Interviewer: The target is a gamma-butyrobetaine hydroxylase-like N-terminal domain-containing protein: MAGELKPLSLKRVGDGLQVQWSDGVTTVTPWRTLRKNCPCASCTEERAKPPDPFRVLSPQEVAAGAPQPVAMQPVGHYAYKITWNDGHDTGIYPVERLRQLGEESK

The starting antibody Fv is: VH: QVQLVQSGAEVKKPGASVKVSCKAFGYNFLNYLIHWVRQAPGQGLEWVGWILPSVGLTNYAQKFQGRVTMTRDTSISTAYMELSRLRSDDTAVYYCARPDDDDLRFRNFVYWGQGTMVTVSS VL: DIQMTQSPSSVSASVGDRVTIACRASQSIDNYLNWYQQRPGKAPQLLIYAASNLESGVPSRFSGSGSGTDFTLTINSLQPEDFATYYCQQTFSTPFTFGGGTKLEIK

The two are predicted to dock like this:
């Protein structure tokens, strides 16, 4: 059978997520890319809105600074929930999505 | 060089509260969860919860929900755990711990405080 | 909550012996299993993470195996400094529960 794509490691490297994959590929995805592409409902809704040039940072964004993860928790055997330093913890990233974002990051 | 230094031993009566501190050194306090784990004399380890220092978000084991409050002071890189309505079975050493950077999934508690003995005696 | 059952609760062994400690989870935790050593009067110290990965600075006589629900810590060629209590811990889901511990006494 074709092997399932699995992350063998998920490490903080510089300003991004390094993933070593079971197929021998290594990806590095910037934290800001992962945070910007959070798949939760509220983040998806926010991305669909027109840009607001007068947007003011929330108190959490000011307190947190640049996006940094504080944890990655498995959801079943197919996804990970990322808890961010701004307290956001509602994004569940499928393994395949982590690979896609890593491949799209250059 | 990462180090967690905890407050000294406490003796309390049942019904009182205790607040244990955990001062962090050698890393960016805002970017790592602080976990709290306790150990009653002669017993095993019990996870109490965690705090995210940057924004104060917490997650408590259900057993402690309603009695534990975790806070922090980011200006002095210090986390706190307060346990209220103390009972004799809250007598334990309380540890703070920080995860490793190596793999974000596994919550490798690599850095531990020295522990704080809290004795609750009637 | 995921219960972690550790056995035996204590073991007595001689220097040079091989010791095996078991840990069982009440549900599958994949490889989200850590092992800690705790010497008397000290904080716990990480030995093994992700079931089988040896933490930096830990002697190679320690090894871990297993996945799913059944896990084993093995100490080959027991040394006097291995006198301690050993705990497994699952990190699959909160609360991050520990096993009850195994006290290793050196004869």
């Amino acid at each position: 059978m074709a092997g399932e794509l699995k992350p063998l490691s998920l490490k903080r490297v510089g300003d991004g997520l390094q993933v070593q994959w079971s197929d021998g590929v290594t990806t590095v995805t910037p934290w800001r890319t992962l945070r910007k592409n959070c798949p939760c409902a509220s983040c998806t809704e926010e991305r669909a809105k027109p840009p607001d040039p007068f947007r003011v940072l929330s108190p959490q964004e000011v307190a947190a600074g640049a996006p940094q993860p504080v944890a990655m928790q498995p959801v079943g055997h197919y996804a990970y929930k990322i808890t961010w330093n701004d307290g956001h913890d509602t994004g569940i990233y499928p393994v395949e999505r982590l690979r896609q974002l890593g491949e799209e990051s250059k | 060089q990462v180090q967690l230094v905890q407050s000294g031993a406490e003796v309390k009566k049942p019904g009182a509260s205790v607040k244990v501190s955990c001062k962090a050194f050698g890393y960016n306090f805002l970017n790592y969860l602080i976990h709290w784990v306790r150990q009653a004399p002669g017993q095993g380890l019990e996870w109490v919860g965690w705090i995210l220092p940057s924004v104060g978000l917490t997650n408590y084991a259900q057993k402690f929900q309603g009695r534990v409050t975790m806070t922090r002071d980011t200006s002095i890189s210090t986390a706190y755990m307060e346990l209220s309505r103390l009972r004799s079975d809250d007598t334990a050493v309380y540890y703070c711990a920080r995860p490793d950077d190596d793999d974000l999934r596994f919550r490798n508690f690599v850095y531990w405080g020295q522990g704080t003995m809290v004795t609750v005696s009637s | 909550d995921i219960q972690m059952t550790q056995s035996p609760s204590s073991v007595s062994a001689s220097v040079g012996d091989r010791v095996t400690i078991a840990c069982r989870a009440s549900q599958s935790i994949d490889n989200y299993l850590n092992w800690y050593q705790q010497r008397p009067g000290k904080a716990p110290q990480l030995l093994i993470y992700a079931a089988s990965n040896l933490e930096s600075g830990v002697p190679s006589r320690f090894s871990g195996s297993g996945s799913g629900t059944d896990f084993t810590l093995t100490i080959n060629s027991l040394q006097p400094e291995d006198f301690a209590t050993y705990y497994c811990q699952q990190t699959f889901s909160t609360p991050f529960t520990f096993g009850g511990g195994t006290k290793l006494e050196i004869k």

Designer: All structures and binding outcomes here come from a model, and none is measured.

Interviewer: Numbering each chain sequentially, what does heavy-chain L104G in CDR-H3 do?

Designer: It gives a poorer predicted binder, so leucine stays. Leu104 rests against target Trp31, Pro69 and Met72, and its backbone hydrogen-bonds to those of Leu10 and Met72. Glycine keeps only the Leu10 bond. Heavy-chain Phe106 now reaches target Trp31 and Pro69, but apparently cannot replace leucine on this hydrophobic patch.

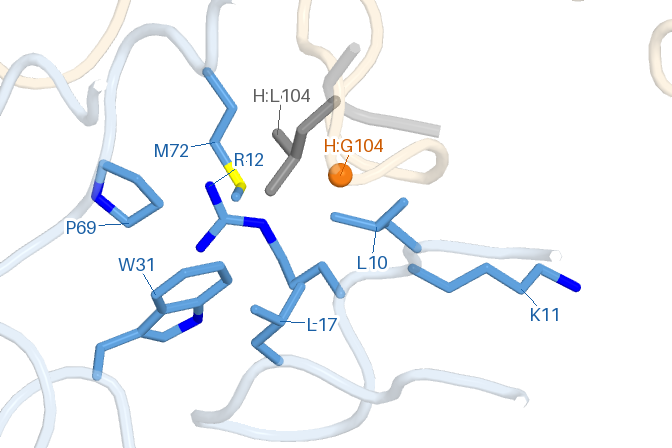
Heavy-chain L104G, with the old side chain gray, the new orange, and target residues including Trp31, Pro69 and Met72 blue. The close-ups each come from a single predicted structure, whose polar contacts are dashed; the text follows the consensus of the predictions, so the two can differ.

Interviewer: And heavy-chain R107W, in the same loop?

Designer: Predicted binding is about unchanged, and the parent stands. Arginine lies against target Gln73. The broad indole also covers Ala71, without evident benefit.

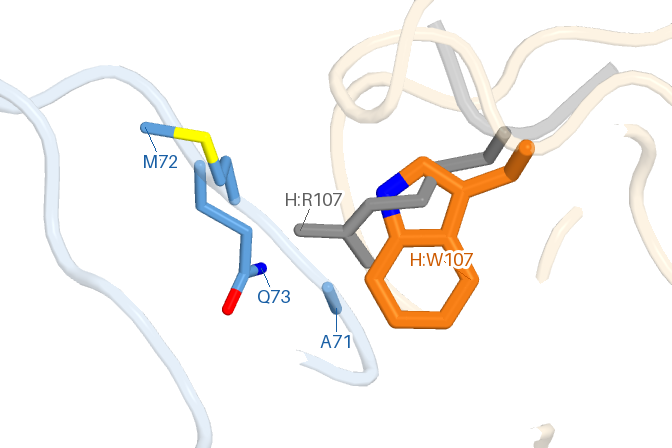
Heavy-chain R107W beside target Ala71, Met72 and Gln73.

Interviewer: What about heavy-chain D102Y?

Designer: It roughly matches the parent in silico and is not kept. A salt bridge to target Lys11 gives way to tyrosine packing against that lysine, perhaps an even trade.

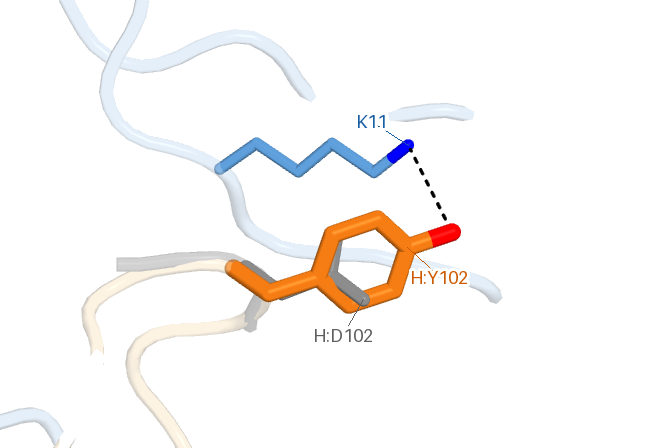
Heavy-chain D102Y beside target Lys11.

Interviewer: How does heavy-chain S54T fare, in CDR-H2?

Designer: This design is expected to be a stronger binder and becomes the parent. Threonine keeps serine's hydrogen bond to the target Asn85 backbone and adds packing there, plausibly through its extra methyl. Heavy-chain Tyr32 and Asp101 also gain contacts with target Arg12.

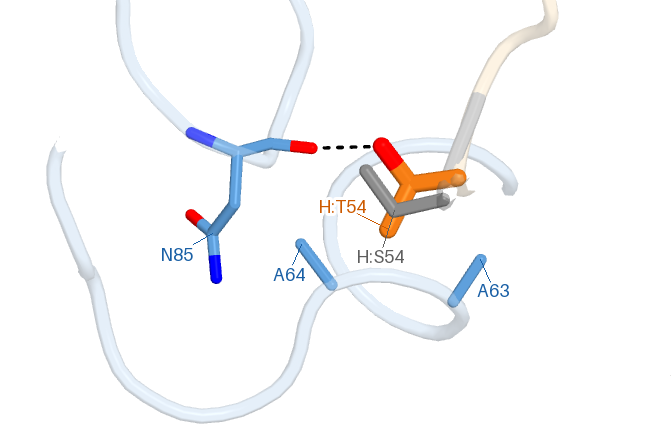
Heavy-chain S54T near target Ala63, Ala64 and Asn85.

Interviewer: And light-chain F92W, in CDR-L3?

Designer: It is a comparable predicted binder, so the parent stays. Phenylalanine only grazes target Pro74. The larger tryptophan settles against it, but that alone makes little difference.

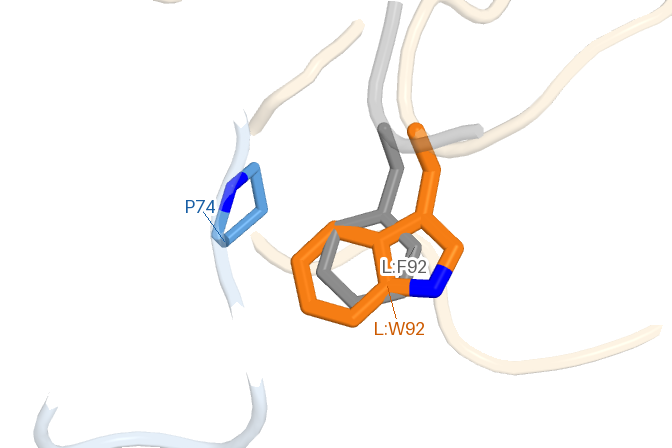
Light-chain F92W beside target Pro74.

Interviewer: What happens with heavy-chain T54Q+D102E and light-chain F92W together?

Designer: The design outperforms the parent in silico by a wide margin, and all three mutations carry forward. Heavy-chain Gln54 still lies against target Asn85 but hydrogen-bonds to its side chain instead of its backbone. Where heavy-chain Asp102 only brushes target Lys11 in the parent, the longer glutamate packs against it and forms a salt bridge. Light-chain Trp92 covers target Pro74, and heavy-chain Leu104 regains its backbone bond to target Met72. Greater reach may help, but no mutation can claim the gain alone.

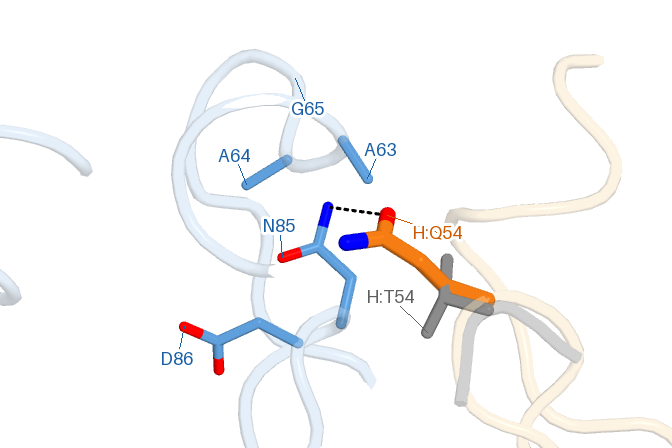
Heavy-chain T54Q near target Ala64, Asn85 and Asp86.

Interviewer: What does heavy-chain F106Y do in CDR-H3?

Designer: It underperforms in silico and is dropped. Neither ring contacts the target consistently, so the effect may be indirect: heavy-chain Asp101 loses its backbone bond and packing with target Arg12, and heavy-chain Glu102 its packing with target Lys11.

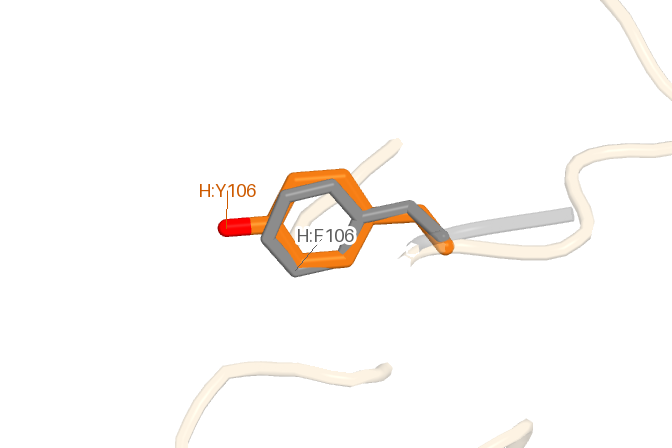
Heavy-chain F106Y, with no target residue near enough to draw.

Interviewer: And heavy-chain E102Y+D103T+L104M?

Designer: That is a far poorer predicted binder, and the parent stays. The original residues supply the salt bridge to target Lys11, hydrogen bonds to the Leu10 backbone and packing around Trp31. The model cannot place the variant reliably, so its contacts are unknown. Removing two carboxylates while reshaping the hydrophobic anchor may be too disruptive.

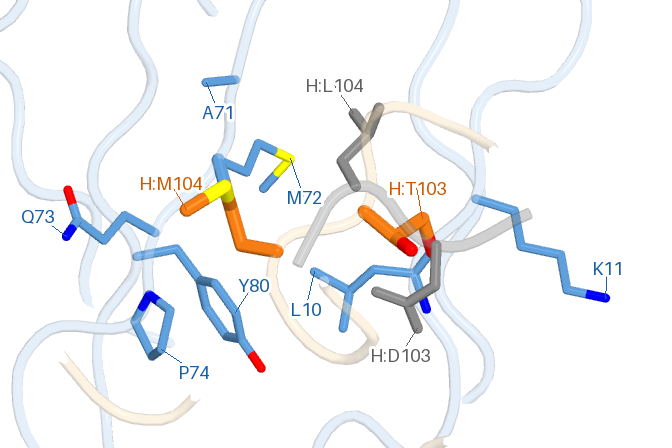
Heavy-chain D103T+L104M near target Leu10, Lys11, Met72 and Tyr80.

Interviewer: How about heavy-chain Q54T+L57K+N108Y?

Designer: It is expected to be a weaker binder and is set aside. In CDR-H2, Leu57 hardly reaches target Gly87, whereas lysine bonds to that backbone and forms a salt bridge with target Asp89. Heavy-chain Thr54 returns to the target Asn85 backbone, and position 108 makes no lasting contact either way. Losses elsewhere may outweigh the new charge pair: heavy-chain Asn31 loses its bond to target Asn85, and contacts with target Arg12 thin out.

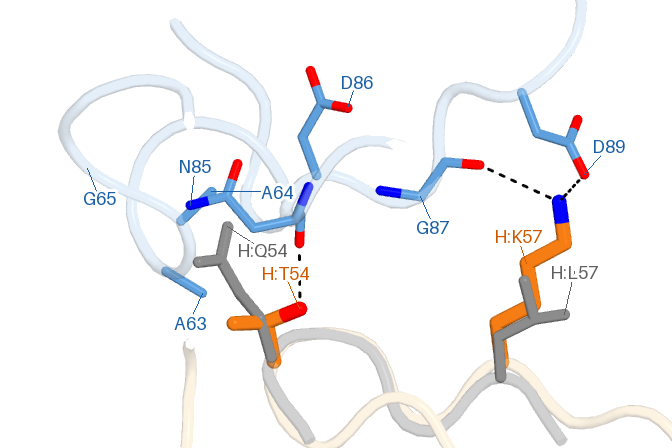
Heavy-chain Q54T+L57K near target Asn85, Gly87 and Asp89.

Interviewer: And heavy-chain L57K+D101S with light-chain N31A?

Designer: This underperforms the parent in silico and is not kept. Lysine again pairs with target Asp89. Serine, however, offers target Arg12 only a hydrogen bond, where aspartate provides a salt bridge, packing and backbone pairing. Heavy-chain Arg105 also loses its bond to target Tyr80. Light-chain position 31 has no stable contact before or after, and the blame cannot be apportioned.

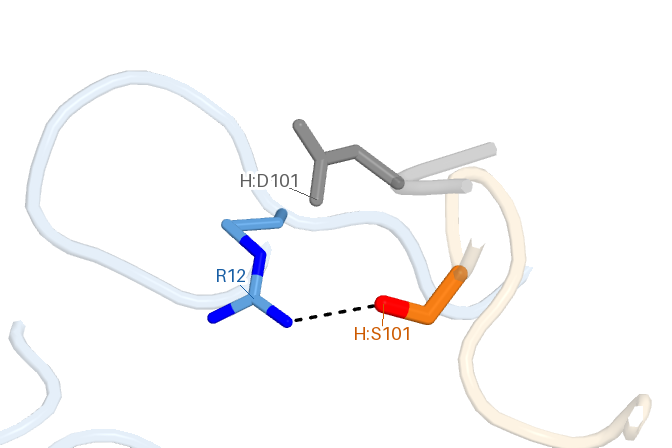
Heavy-chain D101S beside target Arg12.

Interviewer: What does heavy-chain R107N do alone?

Designer: The result is a poorer predicted binder, so arginine stays. Arginine skims target Ala71, Met72 and Gln73, and asparagine only Ala71, which explains little. Heavy-chain Asp101 loses backbone pairing and packing with target Arg12, suggesting a shift in the loop.

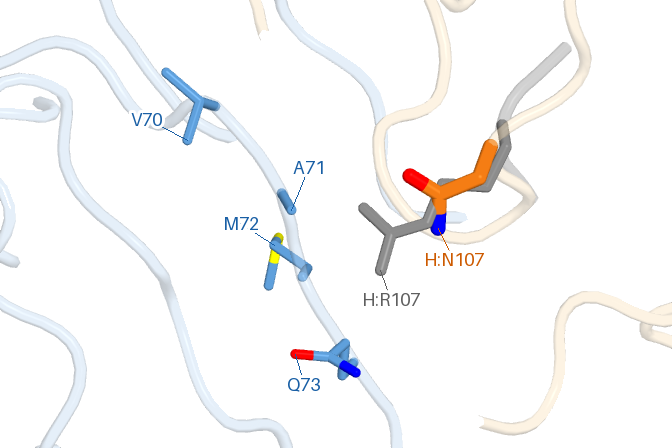
Heavy-chain R107N near target Ala71, Met72 and Gln73.

Interviewer: And heavy-chain L30T+Q54T+E102Q?

Designer: It is expected to be a weaker binder, leaving the parent in place. Position 30, in CDR-H1, only brushes target Asn85 with either residue. Heavy-chain Thr54 shifts the hydrogen bond to that asparagine's backbone, while neutral Gln102 gives up the salt bridge and packing with target Lys11. Either change could contribute.

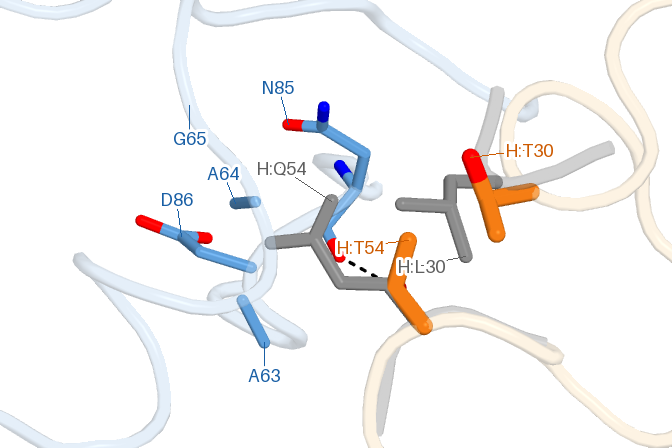
Heavy-chain L30T+Q54T near target Ala64, Asn85 and Asp86.

Interviewer: What about heavy-chain D101P+R105M+R107Q?

Designer: It comes out about level in silico and is not adopted. Proline loses the salt bridge to target Arg12 but hydrogen-bonds to it through the backbone. Methionine trades arginine's hydrogen bonds to target Leu8 and Tyr80 for packing along Leu8, Ser9 and Leu10. Heavy-chain position 107 remains peripheral. New contacts from heavy-chain Gln54 to target Ala63 and Ala64 may help offset the losses.

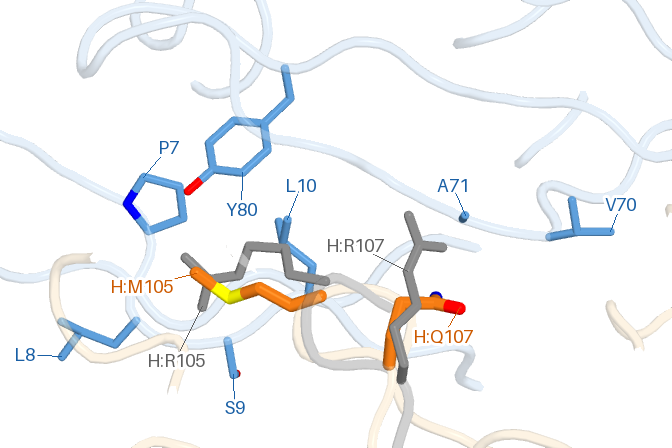
Heavy-chain R105M+R107Q near target Leu8, Leu10, Ala71 and Tyr80.

Interviewer: How does heavy-chain Q54T+D101E+R107N fare?

Designer: It underperforms in silico, and the parent remains. Despite keeping the charge, heavy-chain Glu101 loses the salt bridge and packing with target Arg12, leaving a backbone hydrogen bond, so length may matter. Heavy-chain Asn107 gains a bond to target Gln73. At target Asn85, heavy-chain Thr54 bonds to the backbone and Asn31 loses its bond. R107N is unfavorable alone, so glutamate need not be responsible.

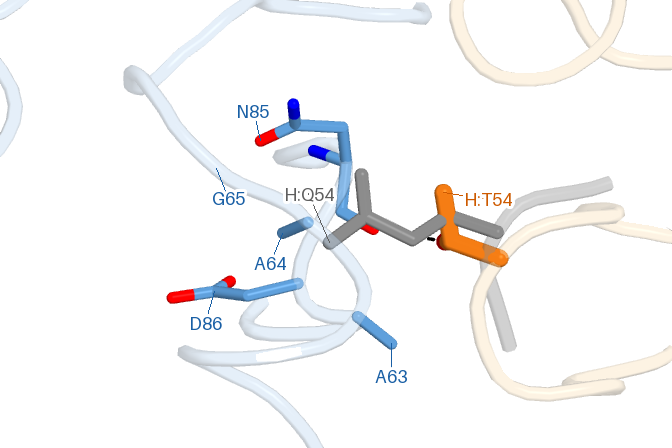
Heavy-chain Q54T near target Ala64, Asn85 and Asp86.

Interviewer: And heavy-chain N31D+L104N with light-chain Y32W?

Designer: This is expected to be a much weaker binder and is discarded. In the parent, heavy-chain Asn31 contacts target Gln68 and Asn85, and light-chain Tyr32 rests on target Pro74. The variant has no dependable modelled placement. Polar asparagine probably suits leucine's hydrophobic patch poorly, consistent with L104G, though the other mutations may contribute.

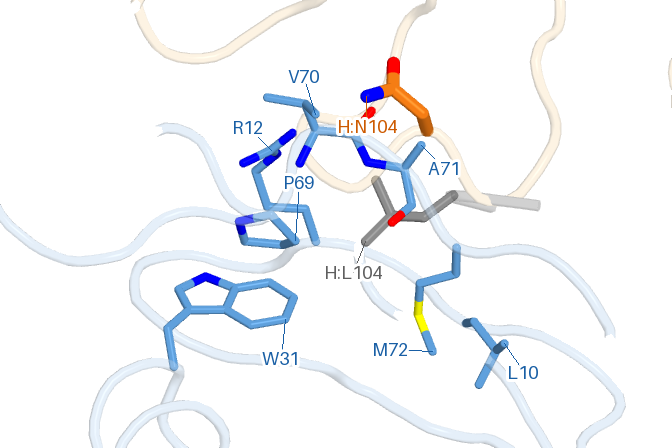
Heavy-chain L104N laid onto the parent's pose, near target Trp31, Pro69 and Met72.

Interviewer: Which design is best overall?

Designer: The one carrying heavy-chain S54Q+D102E and light-chain F92W, a far better predicted binder than the start, with a confidently modelled interface: VH: QVQLVQSGAEVKKPGASVKVSCKAFGYNFLNYLIHWVRQAPGQGLEWVGWILPQVGLTNYAQKFQGRVTMTRDTSISTAYMELSRLRSDDTAVYYCARPDDEDLRFRNFVYWGQGTMVTVSS VL: DIQMTQSPSSVSASVGDRVTIACRASQSIDNYLNWYQQRPGKAPQLLIYAASNLESGVPSRFSGSGSGTDFTLTINSLQPEDFATYYCQQTWSTPFTFGGGTKLEIK

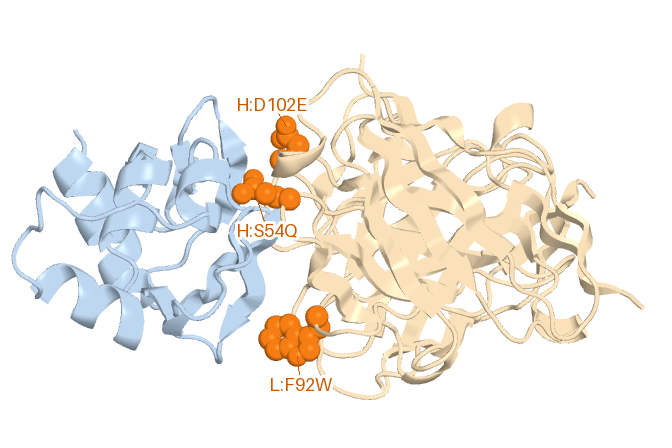
The final complex, with the target pale blue, the binder pale orange, and heavy-chain S54Q+D102E and light-chain F92W as orange spheres.

Interviewer: What does this target want from a binder?

Designer: The predictions favor a CDR-H3 anchored by heavy-chain Leu104 against target Trp31, Pro69 and Met72. Beside it, acidic heavy-chain Asp101, Glu102 and Asp103 meet target Arg12, Lys11 and the Leu10 backbone respectively, while heavy-chain Arg105 reaches target Leu8 and Tyr80. The salt bridges appear tradeable, since some designs lose one and hold level.

They also favor heavy-chain amides, Asn31 and Gln54, at target Asn85, heavy-chain Leu33 and Leu52 on target Val70, and light-chain aromatics, Tyr32 and Trp92, around target Pro74. The final mutations are supported as a set.

They disfavor replacing heavy-chain Leu104, and warn against heavy-chain F106Y and R107N, which seem to disturb the loop despite making little contact themselves. An added salt bridge to target Asp89 brings no net predicted gain in designs that also lose contacts with Arg12.